The target is an interleukin, an immune signalling protein, from a fish of the Percomorphaceae. Its site is a mostly helical surface where lysines and arginines lie beside a patch of leucine, isoleucine and proline.

Target sequence: MKLVVLCLFAVCCYSLANTTTANGPNEIILRRKLEEVLRQLNEVRENLQHEEKMLNTPPENIEDCCCVSALRCFRDNLKVHFNDTERKQRKLFKSLQSPLTERGLAFCESGNNTVSQSSCQGCESHPKAKVQDFFNRLESLIQRGITKLSMK

Starting minibinder, 65 residues: NLKSEIISIIRKMKSDFLKIDDKVMREFLKNKGDSDEDDDIEYDLKDFGLRMEYFFEMNIEKVAN

A model of the two together, with the target as the first chain:
Amino acid sequence: MKLVVLCLFAVCCYSLANTTTANGPNEIILRRKLEEVLRQLNEVRENLQHEEKMLNTPPENIEDCCCVSALRCFRDNLKVHFNDTERKQRKLFKSLQSPLTERGLAFCESGNNTVSQSSCQGCESHPKAKVQDFFNRLESLIQRGITKLSMK
Amino acid sequence: NLKSEIISIIRKMKSDFLKIDDKVMREFLKNKGDSDEDDDIEYDLKDFGLRMEYFFEMNIEKVAN
């Protein structure tokens, strides 16, 4: 009886957690998530130092309003080019999918500057880079988010 | 007043969410994802909890302002 009610409550909470896009000043939670992503990224990098793949790699100077697009490009390349049977790779991929990670990199100012996501460079048009450079630039993106969330 | 009543309701929902039995949450998350490894389920439980905490705190701040 109460187990069914708890299951329904969990389903509702799961749906809310997946659809939350609300703006807010709770930067501590977002920073903690990005710090977790950074740790997971470094664990994956250690295991992939010898990979010879070439990956679409957003540059470090991506403008603020395109950082979420860049994140999605990193995530897509991880999914396509790496095997999700590796536990550390799977954890990193899940963290890059998290709404908290995307929210933590949503730097676009909402002061009616009309930069849309459709004006961002597409993932396949980013130059390909070696695995080491790919992870270095992903690390830079995550660190950029941590730095911005720490400046309040 | 109305704002404080809404905030009280949101805090109650947060408290009730945090009291959900870990076994119930693990089974639910296992069915929602492809995660059948213990480490994956532990990650999913932690991440889902953090996302819900963010959601509740954000809505409290919106109602208060």
């Amino acid at each position: 009886m109460k187990l069914v009610v708890l299951c329904l409550f969990a389903v509702c909470c799961y749906s809310l957690a997946n659809t939350t896009t609300a703006n807010g000043p709770n930067e501590i939670i977002l920073r903690r998530k990005l710090e977790e992503v950074l740790r997971q990224l470094n664990e994956v990098r250690e295991n992939l130092q010898h990979e010879e793949k070439m990956l679409n790699t957003p540059p470090e100077n991506i403008e603020d309003c395109c950082c979420v697009s860049a994140l999605r490009c990193f995530r897509d390349n991880l999914k396509v080019h790496f095997n999700d049977t590796e536990r550390k790779q799977r954890k990193l991929f899940k963290s890059l999918q998290s709404p908290l990670t995307e929210r933590g990199l949503a730097f676009c100012e909402s002061g009616n500057n009309t930069v849309s996501q459709s004006s961002c460079q597409g993932c396949e048009s980013h130059p390909k880079a070696k695995v080491q450079d790919f992870f270095n630039r992903l690390e830079s993106l995550i660190q950029r988010g941590i730095t911005k969330l720490s400046m309040k | 007043n109305l704002k404080s009543e809404i905030i009280s309701i949101i805090r109650k929902m947060k408290s009730d969410f945090l009291k959900i039995d870990d076994k119930v949450m693990r089974e639910f998350l296992k069915n929602k994802g492809d995660s059948d490894e213990d480490d994956d389920i532990e990650y999913d439980l932690k991440d889902f909890g953090l996302r819900m905490e963010y959601f509740f705190e954000m809505n409290i701040e919106k109602v208060a302002n």

All structures and binding changes here are computed, not measured. Each mutant makes replacements in the incumbent, the best binder so far, and is compared with it.

## Mutant 1

Q: Say we engineer Asp47→Glu into the binder. Gain, loss, or no real change?

A: A large predicted gain, making this the incumbent. On binder helix 2, either acid pairs with target Lys33 and hydrogen-bonds to Ser98, though glutamate also approaches the like-charged Glu36. Its extra reach may let the helix settle better, since binder Asp39 and Asp40 gain salt bridges to target Arg90 and Lys94, respectively.

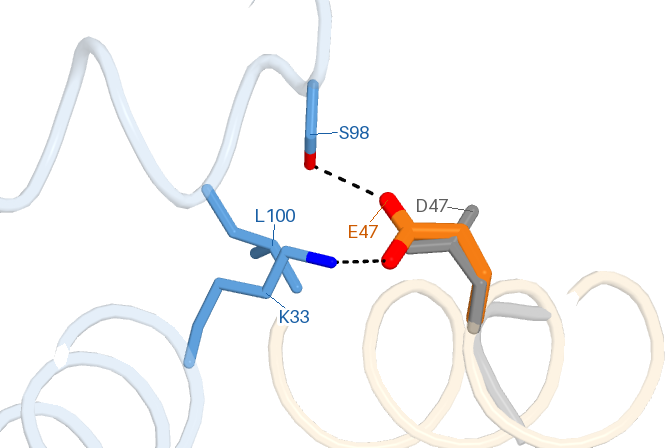
Asp47→Glu, old side chain gray and new orange, with target Lys33, Ser98 and Leu100 in blue. Dashes in these pictures mark polar contacts in a single prediction; the discussion ignores those that don't recur across predictions.

## Mutant 2

Q: Should I prioritize Asp39→Ile + Tyr43→Val + Val63→Lys?

A: No; predicted binding falls sharply. The binder cannot be placed reliably. Plausibly it misses Asp39's salt bridges to target Arg87 and Arg90, or Tyr43's ring against target Lys91 and Lys94.

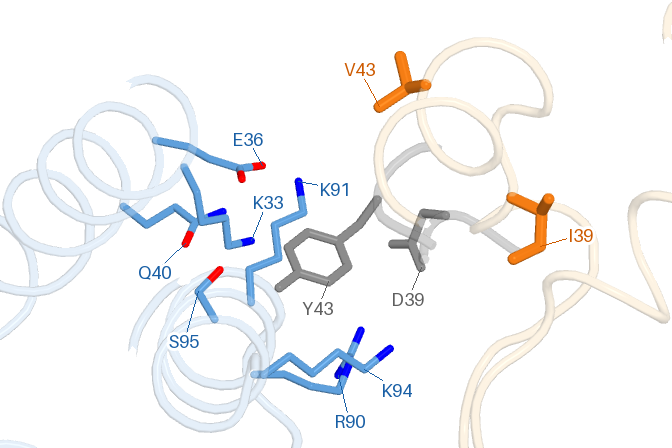
Tyr43→Val + Asp39→Ile, overlaid near target Arg90, Lys91 and Lys94.

## Mutant 3

Q: Could you tell me whether Ser8→Ala loses or gains affinity?

A: Neither, by prediction. This helix 1 position makes no lasting target contact with either side chain.

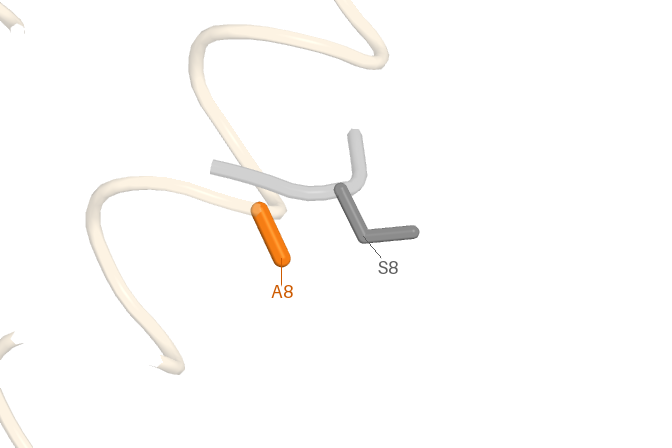
Ser8→Ala, with no target residue nearby.

## Mutant 4

Q: Should Ser4→Lys + Ser15→Glu + Glu47→Asp bind worse than the incumbent?

A: Yes, far worse in the model, with no dependable pose. Neither serine holds the target in the incumbent, so suspicion falls on shortening Glu47, which undoes mutant 1.

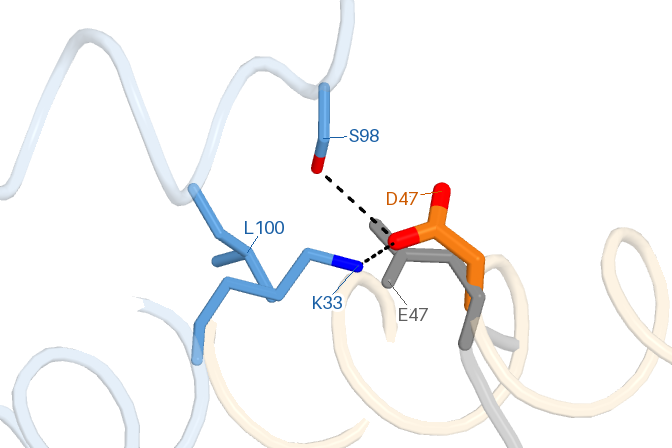
Glu47→Asp beside target Lys33, Ser98 and Leu100.

## Mutant 5

Q: Does Arg51→Ser + Tyr54→Asn + Met58→Gln tighten or loosen the modelled complex?

A: It loosens it greatly, leaving the pose uncertain. In the incumbent, Arg51 and Tyr54 together cover target Ile29, Leu30, Pro99 and Leu100. Small polar replacements probably cover this hydrophobic patch poorly.

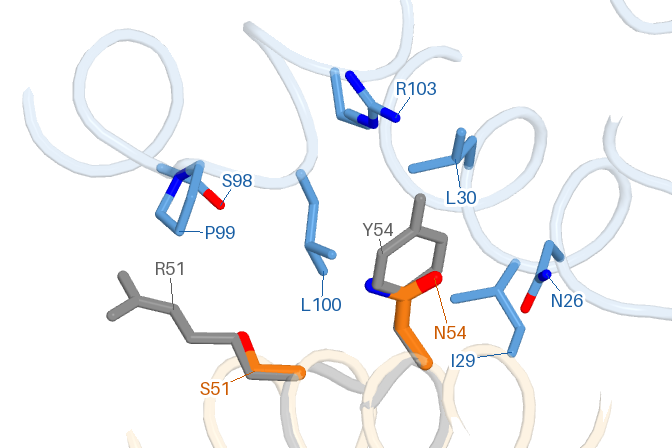
Tyr54→Asn + Arg51→Ser, overlaid near target Ile29, Leu30, Pro99 and Leu100.

## Mutant 6

Q: Quick check on Tyr43→His + Arg51→Ile + Met58→Gln: gain, loss, or wash?

A: A large predicted loss. No trustworthy pose emerges. Histidine may not reproduce Tyr43's fit against target Lys91 and Lys94, nor isoleucine Arg51's reach to target Pro99, but the effects cannot be separated.

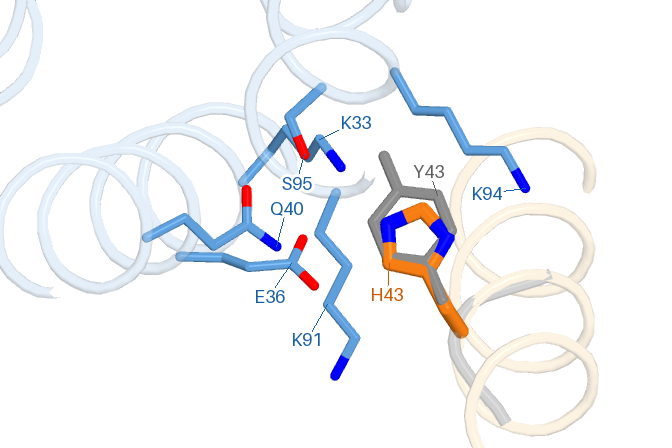
Tyr43→His, overlaid near target Lys33, Lys91, Lys94 and Ser95.

## Mutant 7

Q: Say we introduce Asp44→Ile. What happens to binding?

A: A large computed loss, with no settled placement. Binder Asp44 forms a salt bridge with target Lys94, and isoleucine offers no charge in return, a likely cause.

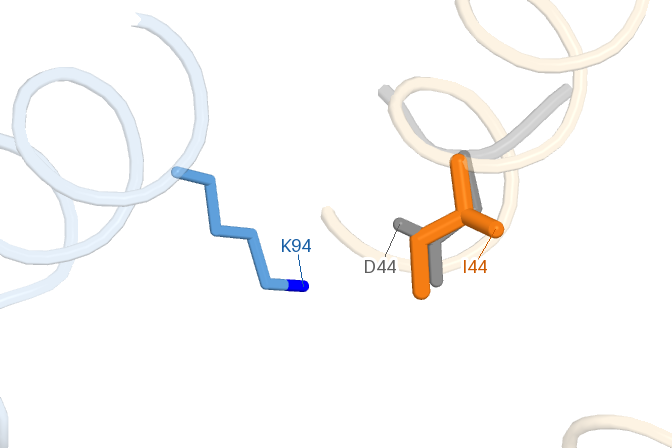
Asp44→Ile, overlaid beside target Lys94.

## Mutant 8

Q: Does Arg51→Tyr deserve priority?

A: No; predicted binding falls. Tyrosine keeps target Leu100 but trades Pro99 for packing and a backbone hydrogen bond at Tyr14. The pose shifts and binder Asp39 loses target Arg90, so the new contacts apparently fail to compensate.

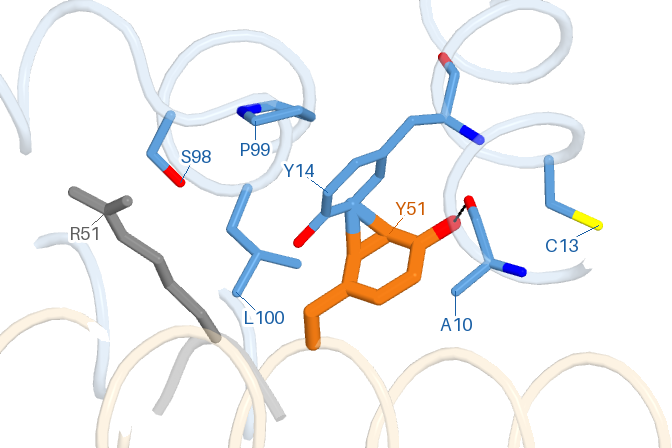
Arg51→Tyr among target Tyr14, Pro99 and Leu100.

## Mutant 9

Q: Please, does Glu61→His lose or gain affinity?

A: Neither, in the model. Near the end of helix 2, a glancing contact with target Asn26 becomes packing against Pro25. Elsewhere, salt bridges gained and lost may offset each other.

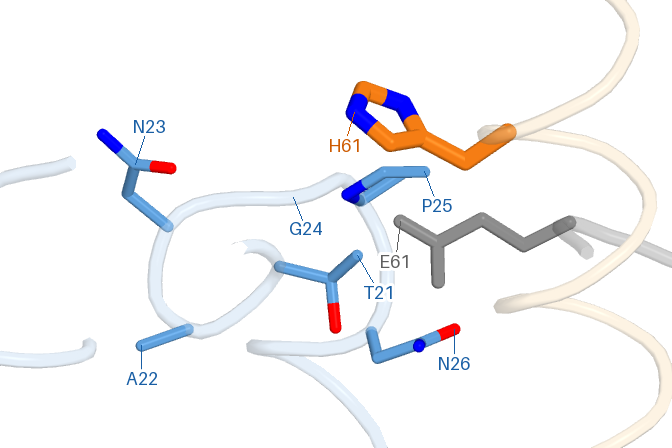
Glu61→His near target Pro25 and Asn26.

## Mutant 10

Q: In deciding what to keep, should we expect Ser4→Ala + Ser8→Ala + Ile20→Val to bind worse?

A: No, predicted binding is about the same. These helix 1 positions have no persistent target contact before or after.

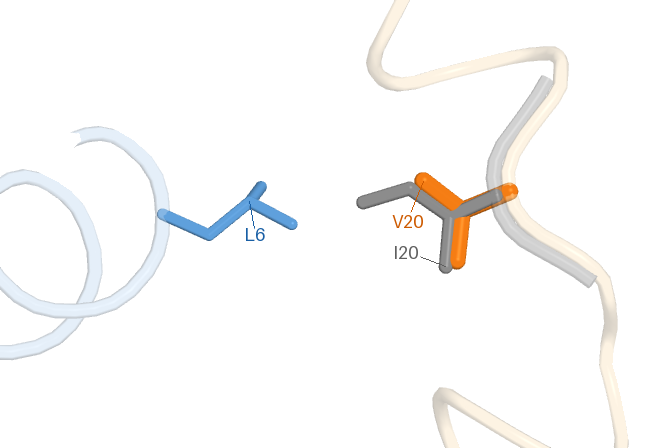
Ile20→Val with target Leu6.

## Mutant 11

Q: In the model, does Asp44→Leu tighten or loosen the complex?

A: It loosens it. Leucine gives up the salt bridge to target Lys94 and only grazes Tyr14, while binder Tyr43 loses hydrogen bonds to target Lys33 and Ser95. Both hydrophobic replacements of Asp44 fare worse, suggesting that its charge matters.

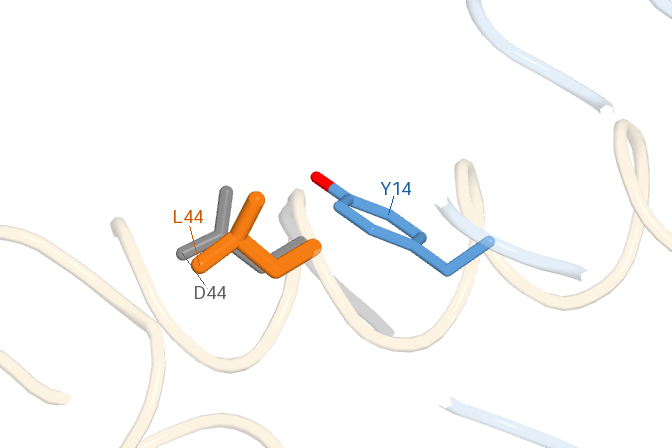
Asp44→Leu with target Tyr14.

## Mutant 12

Q: Leu50→Val + Phe55→Ile + Glu57→Gln: gain, loss, or wash?

A: A large predicted loss. Binder Val50 rests on target Leu100 but lacks leucine's light contacts with Ile29, Lys33 and Glu36. Binder position 55 moves from target Phe9 to Cys13, and position 57 loses target Ile29. Thinner coverage around Ile29 may contribute, though no replacement is tested alone.

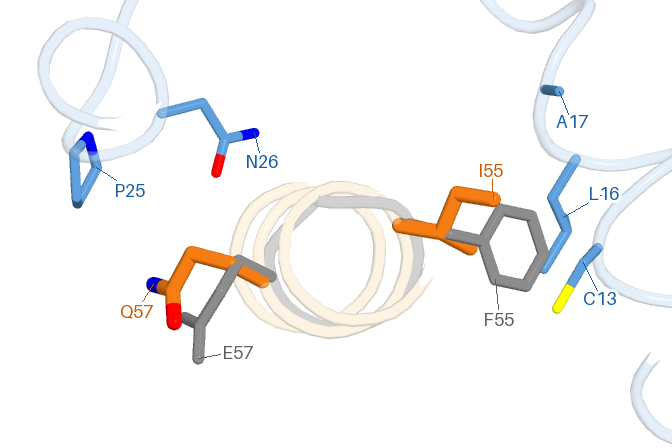
Phe55→Ile + Glu57→Gln near target Cys13 and Asn26.

## Mutant 13

Q: Suppose we build Ile10→Leu + Asp40→Arg + Arg51→Trp. Does binding change?

A: Yes, a large modelled loss. Arginine at binder position 40 removes salt bridges to target Arg90 and Lys94 and probably repels them. In the shifted pose, Trp51 leaves target Pro99 for Cys13, Tyr14 and Ala17, keeping Leu100. Either could hurt; binder position 10 stays off the interface.

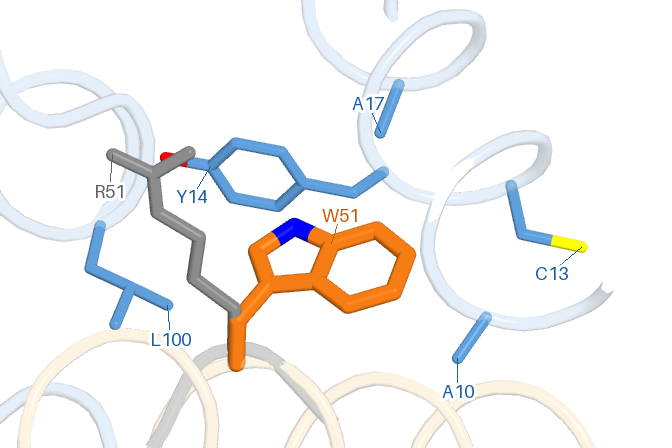
Arg51→Trp among target Cys13, Tyr14, Ala17 and Leu100.

## Mutant 14

Q: Should I prioritize Leu2→Pro + Ile20→Val + Asp21→His?

A: Yes; predicted binding rises greatly, and this becomes the incumbent, retaining Glu47. None of these helix 1 positions steadily touches the target before or after, so their own contacts do not explain it. The effect may be indirect: the pose shifts, binder Asp34 and Asp36 engage target Arg87, and binder Leu50 settles against target Ile29, although binder Asp39 loses target Arg90.

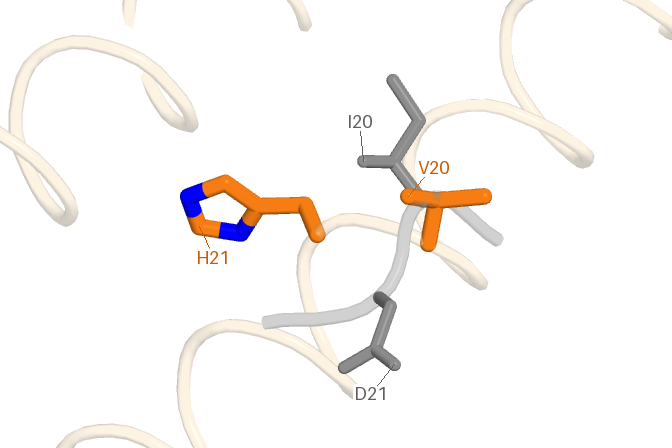
Ile20→Val + Asp21→His, with no target residue nearby.

## Mutant 15

Q: Could you say whether Asp36→Ser + Arg51→Pro + Met58→Leu gains or loses affinity?

A: It is predicted to lose heavily, and its pose is unresolved. Serine cannot keep Asp36's salt bridge to target Arg87, and proline may distort helix 2 where Arg51 meets target Pro99 and Leu100.

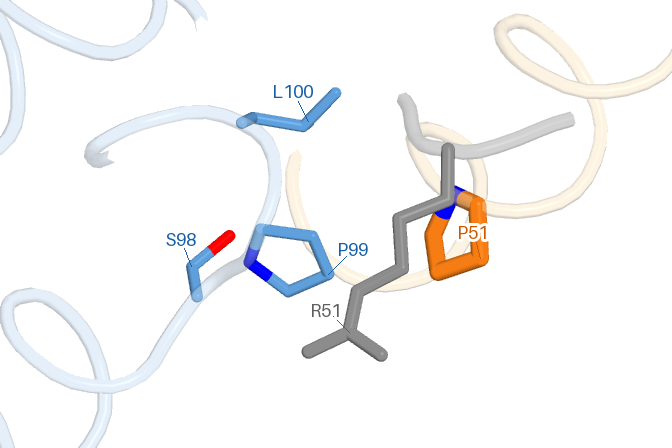
Arg51→Pro, overlaid near target Ser98, Pro99 and Leu100.

## Mutant 16

Q: May I ask whether Ser35→Gln + Tyr43→Ser + Glu47→Asp should bind worse?

A: Yes, far worse by prediction. Ser43 loses tyrosine's hydrogen bonds and only brushes target Lys91 and Lys94. Asp47 keeps target Lys33 and Ser98, but the pose shifts and binder Leu50 leaves target Ile29 and Lys33. Both shortenings may contribute; loop position 35 skims target Arg87 either way.

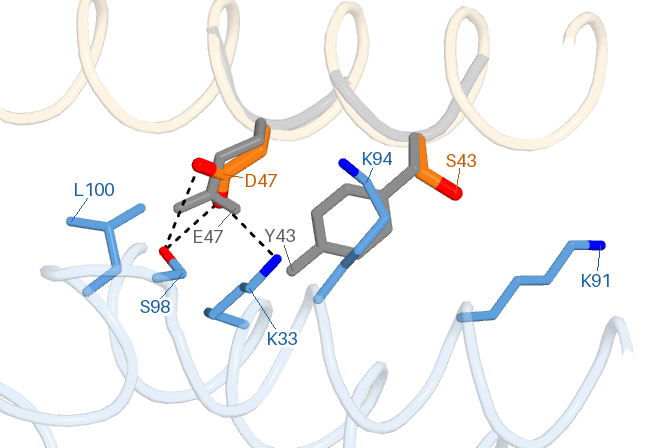
Tyr43→Ser + Glu47→Asp near target Lys33, Lys91, Lys94 and Ser98.

## Mutant 17

Q: Does Ser8→Ala tighten or loosen the current incumbent's complex?

A: Neither; modelled binding is essentially unchanged. Binder position 8 still lies outside the interface.

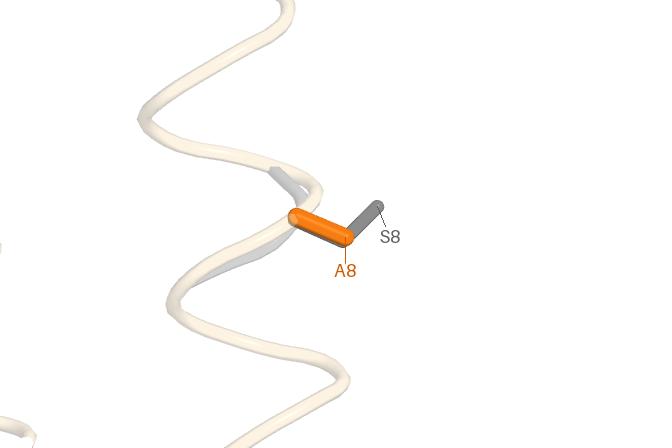
Ser8→Ala, with no target residue close enough to draw.

## Mutant 18

Q: Sanity check on Asp39→Glu + Arg51→Val + Tyr54→Asp: gain, loss, or wash?

A: A large computed loss. The pose moves, Glu39 lacks the salt bridges to target Arg87 and Lys91, and Val51 loses target Pro99. Asp54 gains hydrogen bonds to target Asn26 and a salt bridge to Arg103 but loses Leu30. These polar gains apparently cannot repay the combined losses.

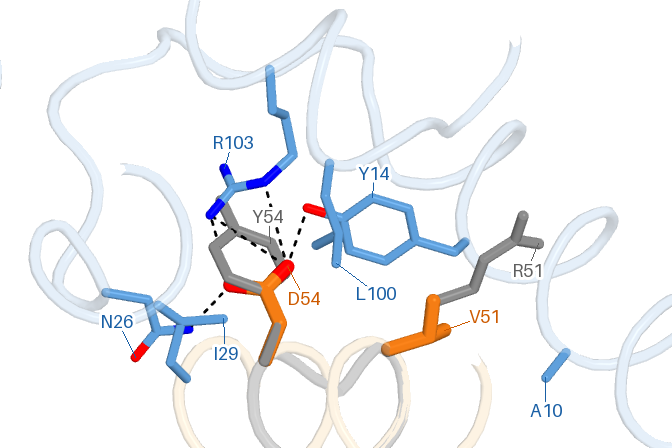
Tyr54→Asp + Arg51→Val near target Asn26, Ile29, Leu100 and Arg103.

## Mutant 19

Q: Say we engineer Ser15→Lys + Ser35→Asn + Tyr43→Phe. Gain, loss, or no real change?

A: No real change is predicted, so the incumbent stays. Phe43 loses tyrosine's hydrogen bonds yet lies against target Lys91, Lys94 and Ser95, suggesting that the ring matters more than the hydroxyl. The other replacements make little or no contact.

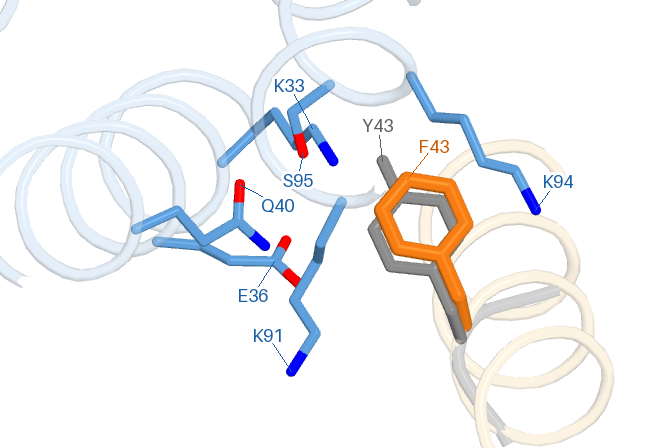
Tyr43→Phe among target Lys33, Lys91, Lys94 and Ser95.

## The design and its target

The best design is mutant 14, carrying Leu2→Pro + Ile20→Val + Asp21→His + Asp47→Glu. It is predicted to bind far better than the start, with a confidently modelled interface.

Final sequence: NPKSEIISIIRKMKSDFLKVHDKVMREFLKNKGDSDEDDDIEYDLKEFGLRMEYFFEMNIEKVAN

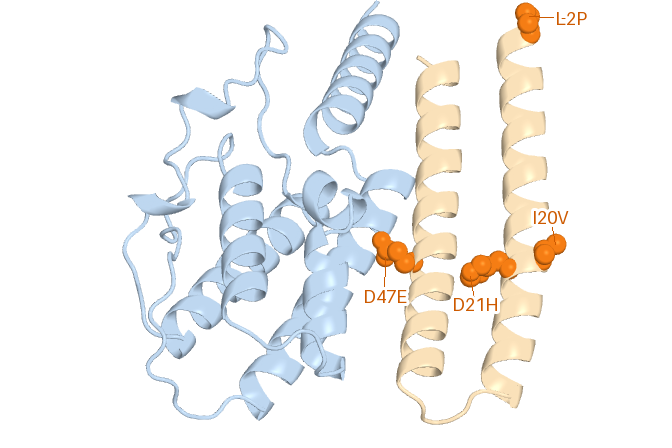
The final complex, target pale blue and binder pale orange, with side chains changed from the start as orange spheres.

The predictions favor an interface carried by binder helix 2 and the loop before it. At one end, binder Asp34, Asp36, Asp39, Asp40 and Asp44 meet the target's basic cluster of Arg87, Arg90, Lys91 and Lys94. In the middle, binder position 43 appears to need a tyrosine or phenylalanine ring, and position 47 prefers glutamate to aspartate opposite target Lys33. Farther along, binder Leu50, Arg51 and Tyr54 cover the patch around target Ile29 and Leu100, arginine presumably using its long hydrocarbon stem.

Single replacements support binder Asp44, Glu47 and Arg51 most directly; the rest is inferred from contacts and combinations. The helix 1 replacements are favored as a set. The predictions argue against removing or reversing the binder's acidic charges, shrinking its packing residues, and putting an aromatic ring or proline at position 51.